# Mutating a minibinder against a Burkholderiales restriction system protein

Our starting design is a helical, strongly acidic minibinder of 74 residues, lying against a restriction system protein from Burkholderiales. All structures and binding effects described here are computed predictions, not laboratory measurements.

Target sequence: MTKPLSKSHLLASKVMYAAMSILRDGGKTMKAADILEAIPAHVPLDAWALEEIESNGSPRWRMYVQFFSVDAVKSGYLLKSKGVWSLTLTGEEALALGANGFFSKAREGYRIWKKEQINTSKSSGKEKSDDGNVVQEPPEEQFERLRKDVNSTLVAEILERIKTNSWQFFERLVVELLLAMGYGGTGGQGLALQQGSDGGVDGFIHQDKLGLDIIYLQAKRWTNQTVGRPDIQQFVGALAGRQANRGVFITTSKFSQEAREYVKALQVRVILMDGERLAQLMIEHGVGVSIWKSYELKRIDSDFFSEE

Starting design: RTAREEVFEFLEDNNVFDLAENAEDEDDIAFTFYDYFQDFFDDDEDDGDGDEYIDVALDFFDEALFTFFFFNDR

Co-folded model of the target and the binder:
């Protein structure tokens, strides 16, 4: 095919080739962050490539690397593990094709992988037998499921206790949870939260030292009211009036389907945290709960049984 | 109707938002979005429209990453 690449695919081919070349020259294993940092020195990026996509987020060229790297992974050119990228032998060989050749080959490899996945359309999780036997899930998955069931009961108890405590308690809870989640920095200087007019919490979370990336926050302790689209529309209006481009709305109750759909259609980033999620985060971060019992799963120490 | 509205409806109809919420890491999110959009963009005979849809898809992907990292303290 001699069809010219689109503007987007041309950018993708250039930045992907730069990323893979940087990786090759860096010993074939590098942190993804180091690769991304090095790309601007290896490929000219015009104003369009440098433009941040609508959400006040990453520059276009960076998102293209993250997005189109999927082609390289599925083609077997690139391996990713915990933020570390590794170039395979076949990936190194493919670099000889140049930027456009590498890109086209990676996309072909993804298409082939995808076709093979379609041929395995029965990958619903029942792989062991067609004779009617239900495959018993592994014991560690059973343990995890039971742990989640126990936590679901604890979630209900947490929510009941929040609803029976004062709104001043709820304010302190929100602050403590955000700090435990890692927001607000050491000592909470990145949090500017205050009491709202109706017994809620209003304020800001500063994600950077300069305060350039801020999140507007509202938290409402509602016992039995579902948060609807009009409530979220009011929040978005307040967010715009505060010149924030990101928001978090927290409730002890639930959000309607209309509210969730409204949020997903917005160009600004709004996170909805309902009561179930709030309580789950409290359990995860040890806020309002303590360890009751600990159970350990052990396995063979292979080094102990090795003669070397 | 706009490209954003078309992409949103496509993502909602295919439960992509729900899949992204259940992702184990950011690479799973990238795969989920790419998997649903790759063939859509490949079948476009007019490259101009494909470029617009890529940018919109990347905006939703960045939103999913923001949400994921907010809840997972990264």

The binder's fourth helix supplies much of the interface. Its Leu58 and Phe61 rest on target Met63 and Phe67, while its Phe66, Phe70 and Phe71 gather around target Ile271. From the third helix, Tyr34 settles among target Phe67, Phe68 and Tyr110, and the first two helices approach target Lys264.

Each mutant is compared with the incumbent, the best design so far.

## Aspartate 27 to proline

Where does this mutant stand relative to the incumbent in binding the target?

Prediction: Behind it.

Binder Asp27, in the third helix, forms a salt bridge with target Lys80. Proline has no charge to offer and no backbone NH for helical hydrogen bonding. Either could matter, but the mutant cannot be placed reliably on the target, so the cause stays open. Aspartate remains.

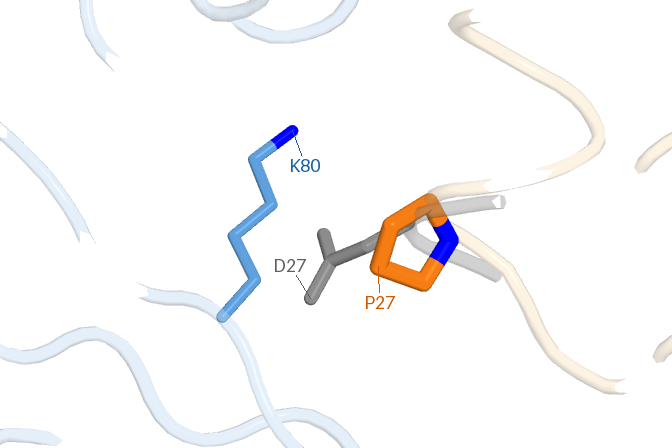
Aspartate 27 to proline beside target Lys80, with the old side chain gray, the new one orange and target residues blue. Each close-up shows one of several predicted models, with close polar atoms joined by dashes; the text goes by what most predictions agree on, which may be fewer bonds.

## Phenylalanine 17 to tyrosine, phenylalanine 66 to isoleucine

Is there any binding penalty from this pair?

Prediction: None to speak of, and no bonus either.

In the binder's second helix, residue 17 trades target Lys264 for Arg260. Binder Phe66 lies against target Ile215, Arg246, Arg269 and Ile271, whereas the smaller isoleucine keeps only Arg269. The first helix loses some contacts, and the fourth gains others with target Lys264, so gains and losses may cancel. Neither mutation is kept.

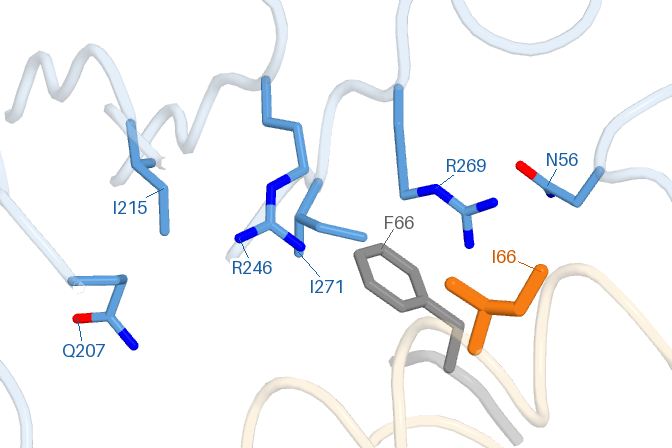
Phenylalanine 66 to isoleucine, with target residues including Ile215, Arg246, Arg269 and Ile271.

## Leucine 65 to glutamate, phenylalanine 66 to tyrosine

Does this mutant bind the target more tightly than the incumbent?

Prediction: No; binding is far weaker.

Binder Leu65 only grazes target Met63 and Gln66, while binder Phe66 sits by target Ile215 and Ile271. The mutant yields no trustworthy arrangement to inspect. A new charge and a hydroxyl may be costly along this hydrophobic stretch of helix, but we cannot divide the blame. Both are dropped.

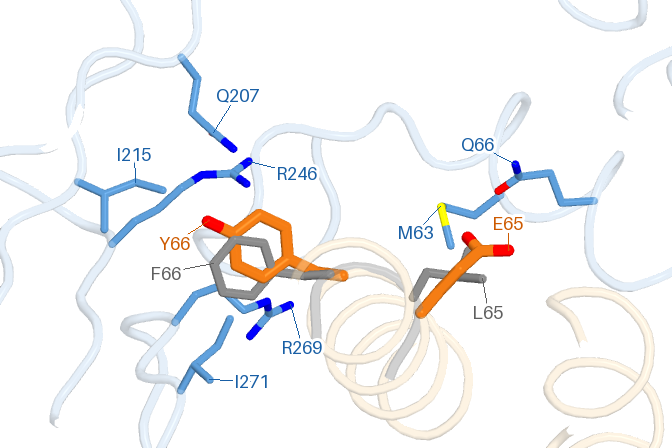
Leucine 65 to glutamate and phenylalanine 66 to tyrosine, near target Met63, Gln66, Ile215 and Ile271.

## Glutamate 63 to glutamine

How would you characterise this mutation's effect on binding?

Prediction: Favourable; binding improves.

Binder Glu63, in the fourth helix, leans on target Arg269 without forming a salt bridge. Glutamine preserves that contact and adds a hydrogen bond to the backbone of target Leu266. Its amide can donate to a carbonyl, as a carboxylate cannot, which plausibly explains the gain. Elsewhere, binder Phe41 picks up target His9. This mutant becomes the incumbent.

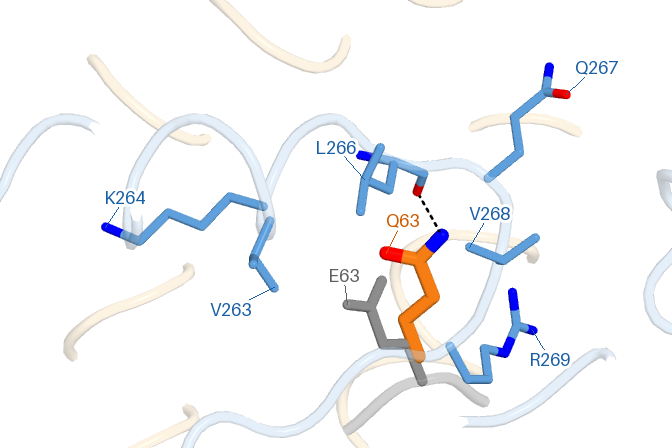
Glutamate 63 to glutamine, with target residues including Leu266, Gln267 and Arg269.

## Tyrosine 34 to tryptophan

How is binding affected by a larger ring here?

Prediction: Negatively, and by a wide margin.

Binder Tyr34 nestles against target Phe67, Phe68, Val70 and Tyr110, and hydrogen-bonds to Asp71 and Arg107. Tryptophan retains these neighbours and the bond to Asp71, but merely touches Arg107. Binder Phe31 loses target Tyr110 and binder Phe41 loses target His9, although new contacts appear around target Ser8.

The bulkier ring may unsettle a close fit, though the contacts only partly explain so large a drop. Tyrosine stays.

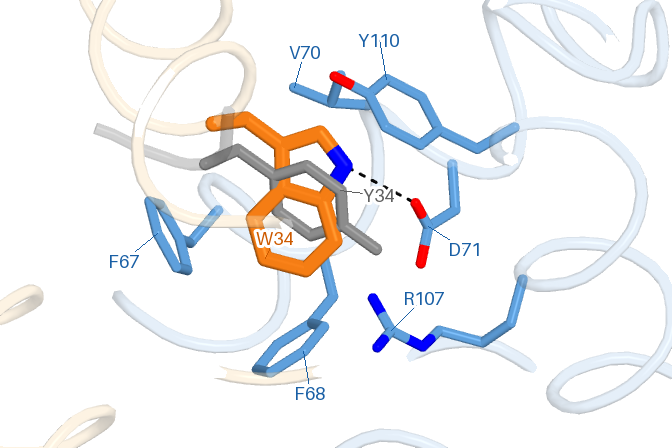
Tyrosine 34 to tryptophan among target Phe67, Phe68, Val70, Asp71, Arg107 and Tyr110.

## Phenylalanine 70 to threonine

Where would you place this mutant's binding relative to the incumbent's?

Prediction: It falls behind.

Late in the fourth helix, binder Phe70 covers target Tyr183, Val248, Ile271 and Met273. Threonine makes no lasting contact, and the binder shifts: its Asp59 gains target Ile53 and Ser55, while its first helix loses contacts around target Leu266. A small polar side chain probably cannot anchor on this hydrophobic surface. We keep phenylalanine.

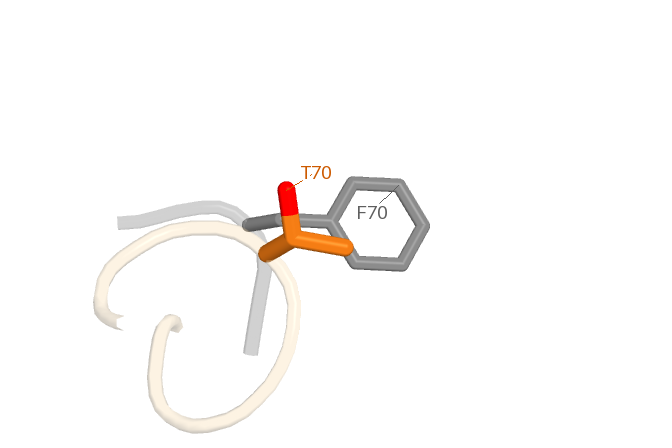
Phenylalanine 70 to threonine, with the old binder overlaid on the new pose and no target residue near enough to draw.

## Glutamate 12 to aspartate

Any binding penalty from shortening this side chain?

Prediction: None; it is a bonus.

Binder Glu12, in the first helix, sits close to target Glu261, acid beside acid. Aspartate has the same charge but makes no steady contact, and binder Asp18 gains a salt bridge with target Lys264. Reduced repulsion, the new bridge or both could account for the improvement. Asp12 joins Gln63 in the incumbent.

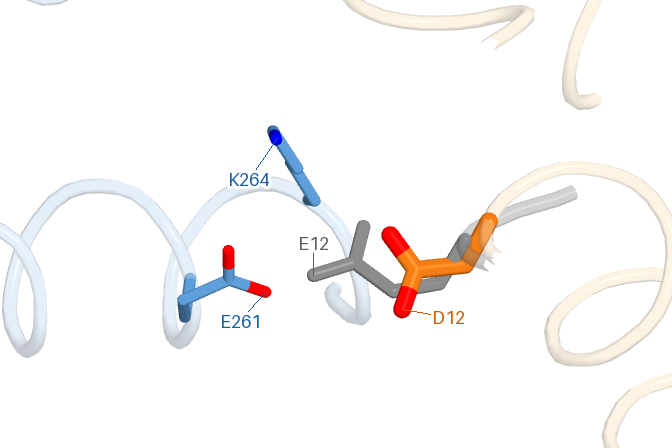
Glutamate 12 to aspartate, with target Glu261 and Lys264.

## Aspartate 39 to alanine, aspartate 44 to leucine

Does replacing both acids give tighter binding than the incumbent's?

Prediction: No; binding is weaker.

Neither binder Asp39, in the third helix, nor Asp44, in the following loop, holds the target steadily. Alanine is no different, and leucine only brushes target Ser6 and His9. Binder Asp62 even gains a contact with target Gly57. These contacts do not explain the loss, and the pair is discarded.

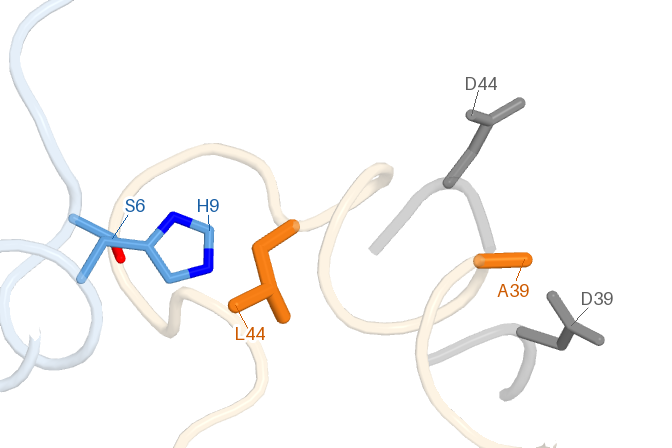
Aspartate 39 to alanine and aspartate 44 to leucine, with target Ser6 and His9 and the old binder overlaid on the new pose.

## Aspartate 62 to leucine

How would you describe this mutation's effect on binding?

Prediction: Unfavourable; binding suffers.

From the fourth helix, binder Asp62 hydrogen-bonds to target Asn56 and Ser58, touches Met63 and forms a salt bridge with Arg269. Leucine still meets Asn56 and Met63 but supplies none of the polar bonds. Packing alone appears to be a poor substitute here, so aspartate stays.

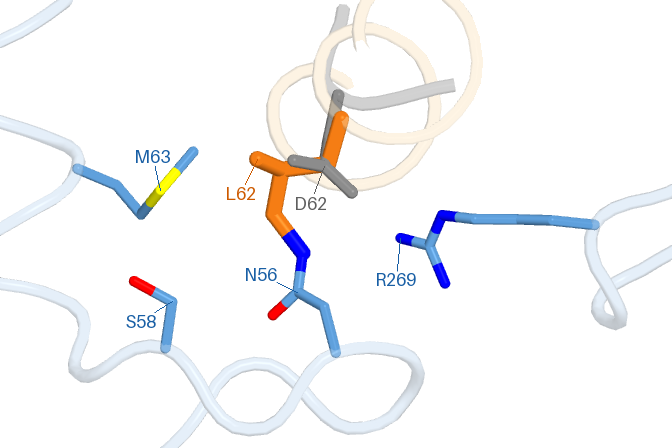
Aspartate 62 to leucine among target Asn56, Ser58, Met63 and Arg269.

## Glutamine 38 to methionine, glycine 50 to phenylalanine

How is binding affected by these two together?

Prediction: Positively.

Binder Gln38, in the third helix, hydrogen-bonds to target Arg107; methionine instead lies along Arg107 and Tyr110. Binder Gly50, in the fourth helix, has no stable partner, whereas phenylalanine reaches target Ser8, His9 and Phe68. Binder Phe33 also meets target Phe67, and binder Asp12 and Asp43 gain salt bridges with target Lys264 and Arg107, respectively.

Broader packing around the target's aromatic patch is a likely reason, though neither mutation can claim the credit alone. Both enter the incumbent.

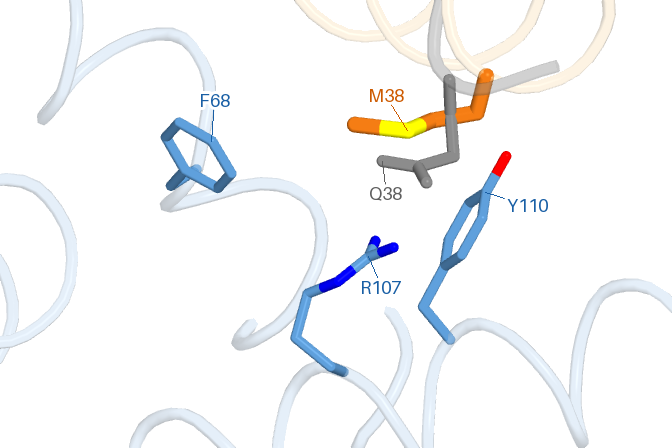
Glutamine 38 to methionine, with target Phe68, Arg107 and Tyr110.

## Arginine 1 to methionine

Where does this mutant stand against the incumbent in binding?

Prediction: About level with it.

At the binder's amino terminus, neither arginine nor methionine engages the target consistently, which is probably why the exchange matters little. Binder Asp43 gains contact with target His9, to no evident benefit. The incumbent stands.

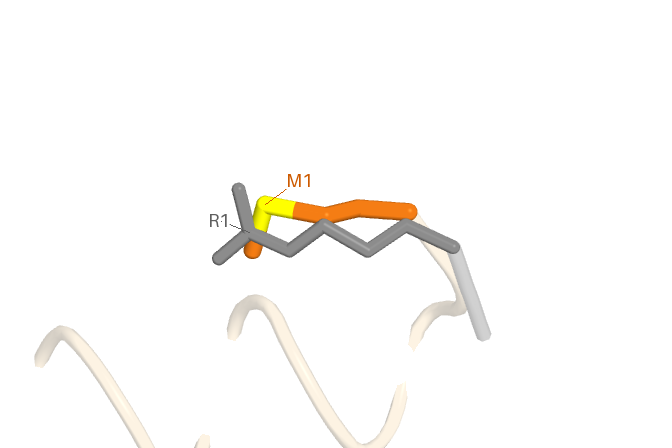
Arginine 1 to methionine, with no target residue near enough to draw.

## Aspartate 46 to glycine

Any binding penalty from removing this side chain?

Prediction: Essentially none, and no bonus either.

Binder Asp46, in a loop, just skims target Lys3, and glycine has no persistent contact. So marginal an interaction seems dispensable. The mutation is not carried forward.

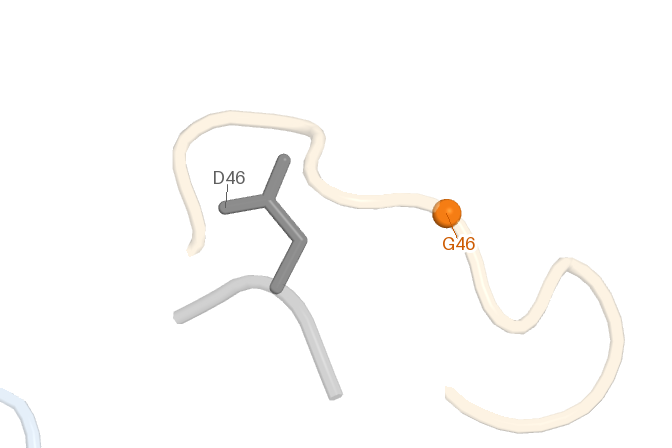
Aspartate 46 to glycine, with the old binder overlaid on the new pose and no target residue near enough to draw.

## Aspartate 39 to alanine

Does this mutation alone make the binder hold the target more tightly?

Prediction: No; binding is essentially unchanged.

In the present incumbent, binder Asp39 forms a salt bridge with target Lys114, which alanine gives up. Binder Asp35 also pairs with that lysine, perhaps making Asp39 redundant. This points to aspartate 44 to leucine as the source of the earlier pair's loss, though the background has changed since then. Asp39 stays.

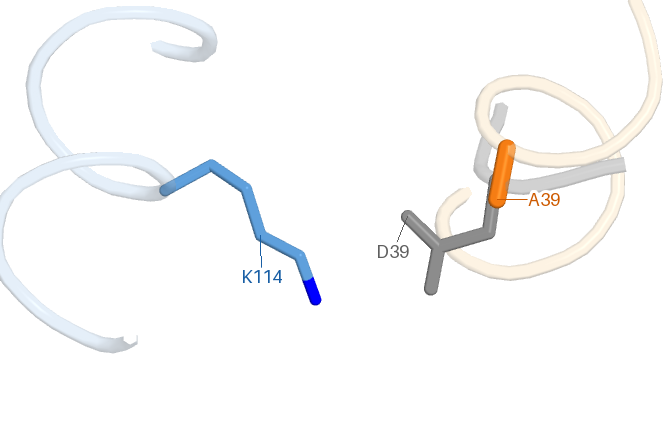
Aspartate 39 to alanine beside target Lys114.

## Phenylalanine 50 to glutamate, phenylalanine 70 to isoleucine

How would you characterise the effect of this pair on binding?

Prediction: Unfavourable; binding weakens.

Binder Glu50 gives up the ring's contacts with target Ser8 and Phe68, but hydrogen-bonds to His9 and pairs with Arg107, which binder Asp43 no longer bridges. Binder Ile70 loses its predecessor's hold on target Met181, Tyr183, Val248, Ile271 and Met273, and binder Phe71 leaves target Leu281.

The mutations cannot be separated here. Still, isoleucine loses contact just as threonine does, suggesting that position 70 needs size as well as hydrophobicity. Neither is kept.

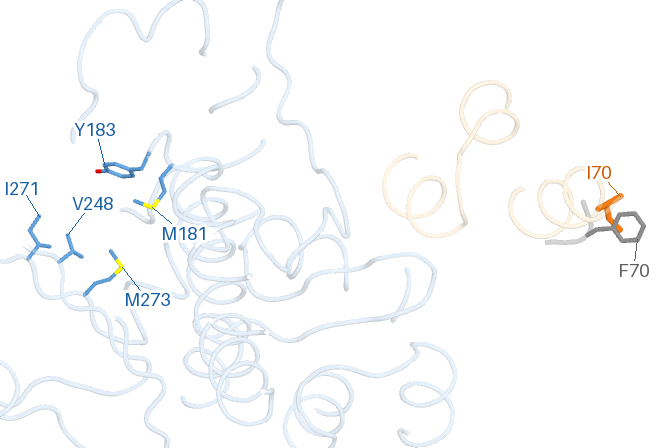
Phenylalanine 70 to isoleucine, with target Met181, Tyr183, Val248, Ile271 and Met273.

## What the target asks of a binder

The best design overall carries glutamate 12 to aspartate, glutamine 38 to methionine, glycine 50 to phenylalanine and glutamate 63 to glutamine. It is predicted to bind far better than the start, with a confidently modelled interface.

Final design: RTAREEVFEFLDDNNVFDLAENAEDEDDIAFTFYDYFMDFFDDDEDDGDFDEYIDVALDFFDQALFTFFFFNDR

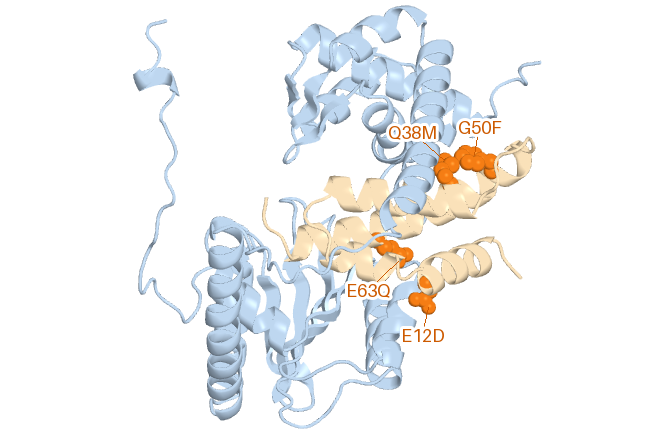
The whole final complex, with the target pale blue, the binder pale orange and side chains that differ from the start as orange spheres.

The predictions favour covering two hydrophobic patches. Around target Phe67, Phe68 and Tyr110, they favour binder Tyr34, with Met38 and Phe50 supported as a pair. Around target Tyr183, Val248 and Ile271, they favour binder Phe70. Binder Leu58, Phe61 and Phe71 also line the interface, but their importance is untested.

Between the patches, they favour matched polar groups: an acid at binder position 62 for target Ser58 and Arg269, and an amide at 63 for the backbone of target Leu266. At binder position 12, near target Glu261 and Lys264, the shorter acid does better. Binder positions 1, 39 and 46 tolerate the single changes tried.

On the binder, the predictions argue against proline at 27, tryptophan at 34, leucine at 62 and smaller side chains at 70. They also disfavour glutamate at 65 combined with tyrosine at 66 and, less certainly, leucine at 44.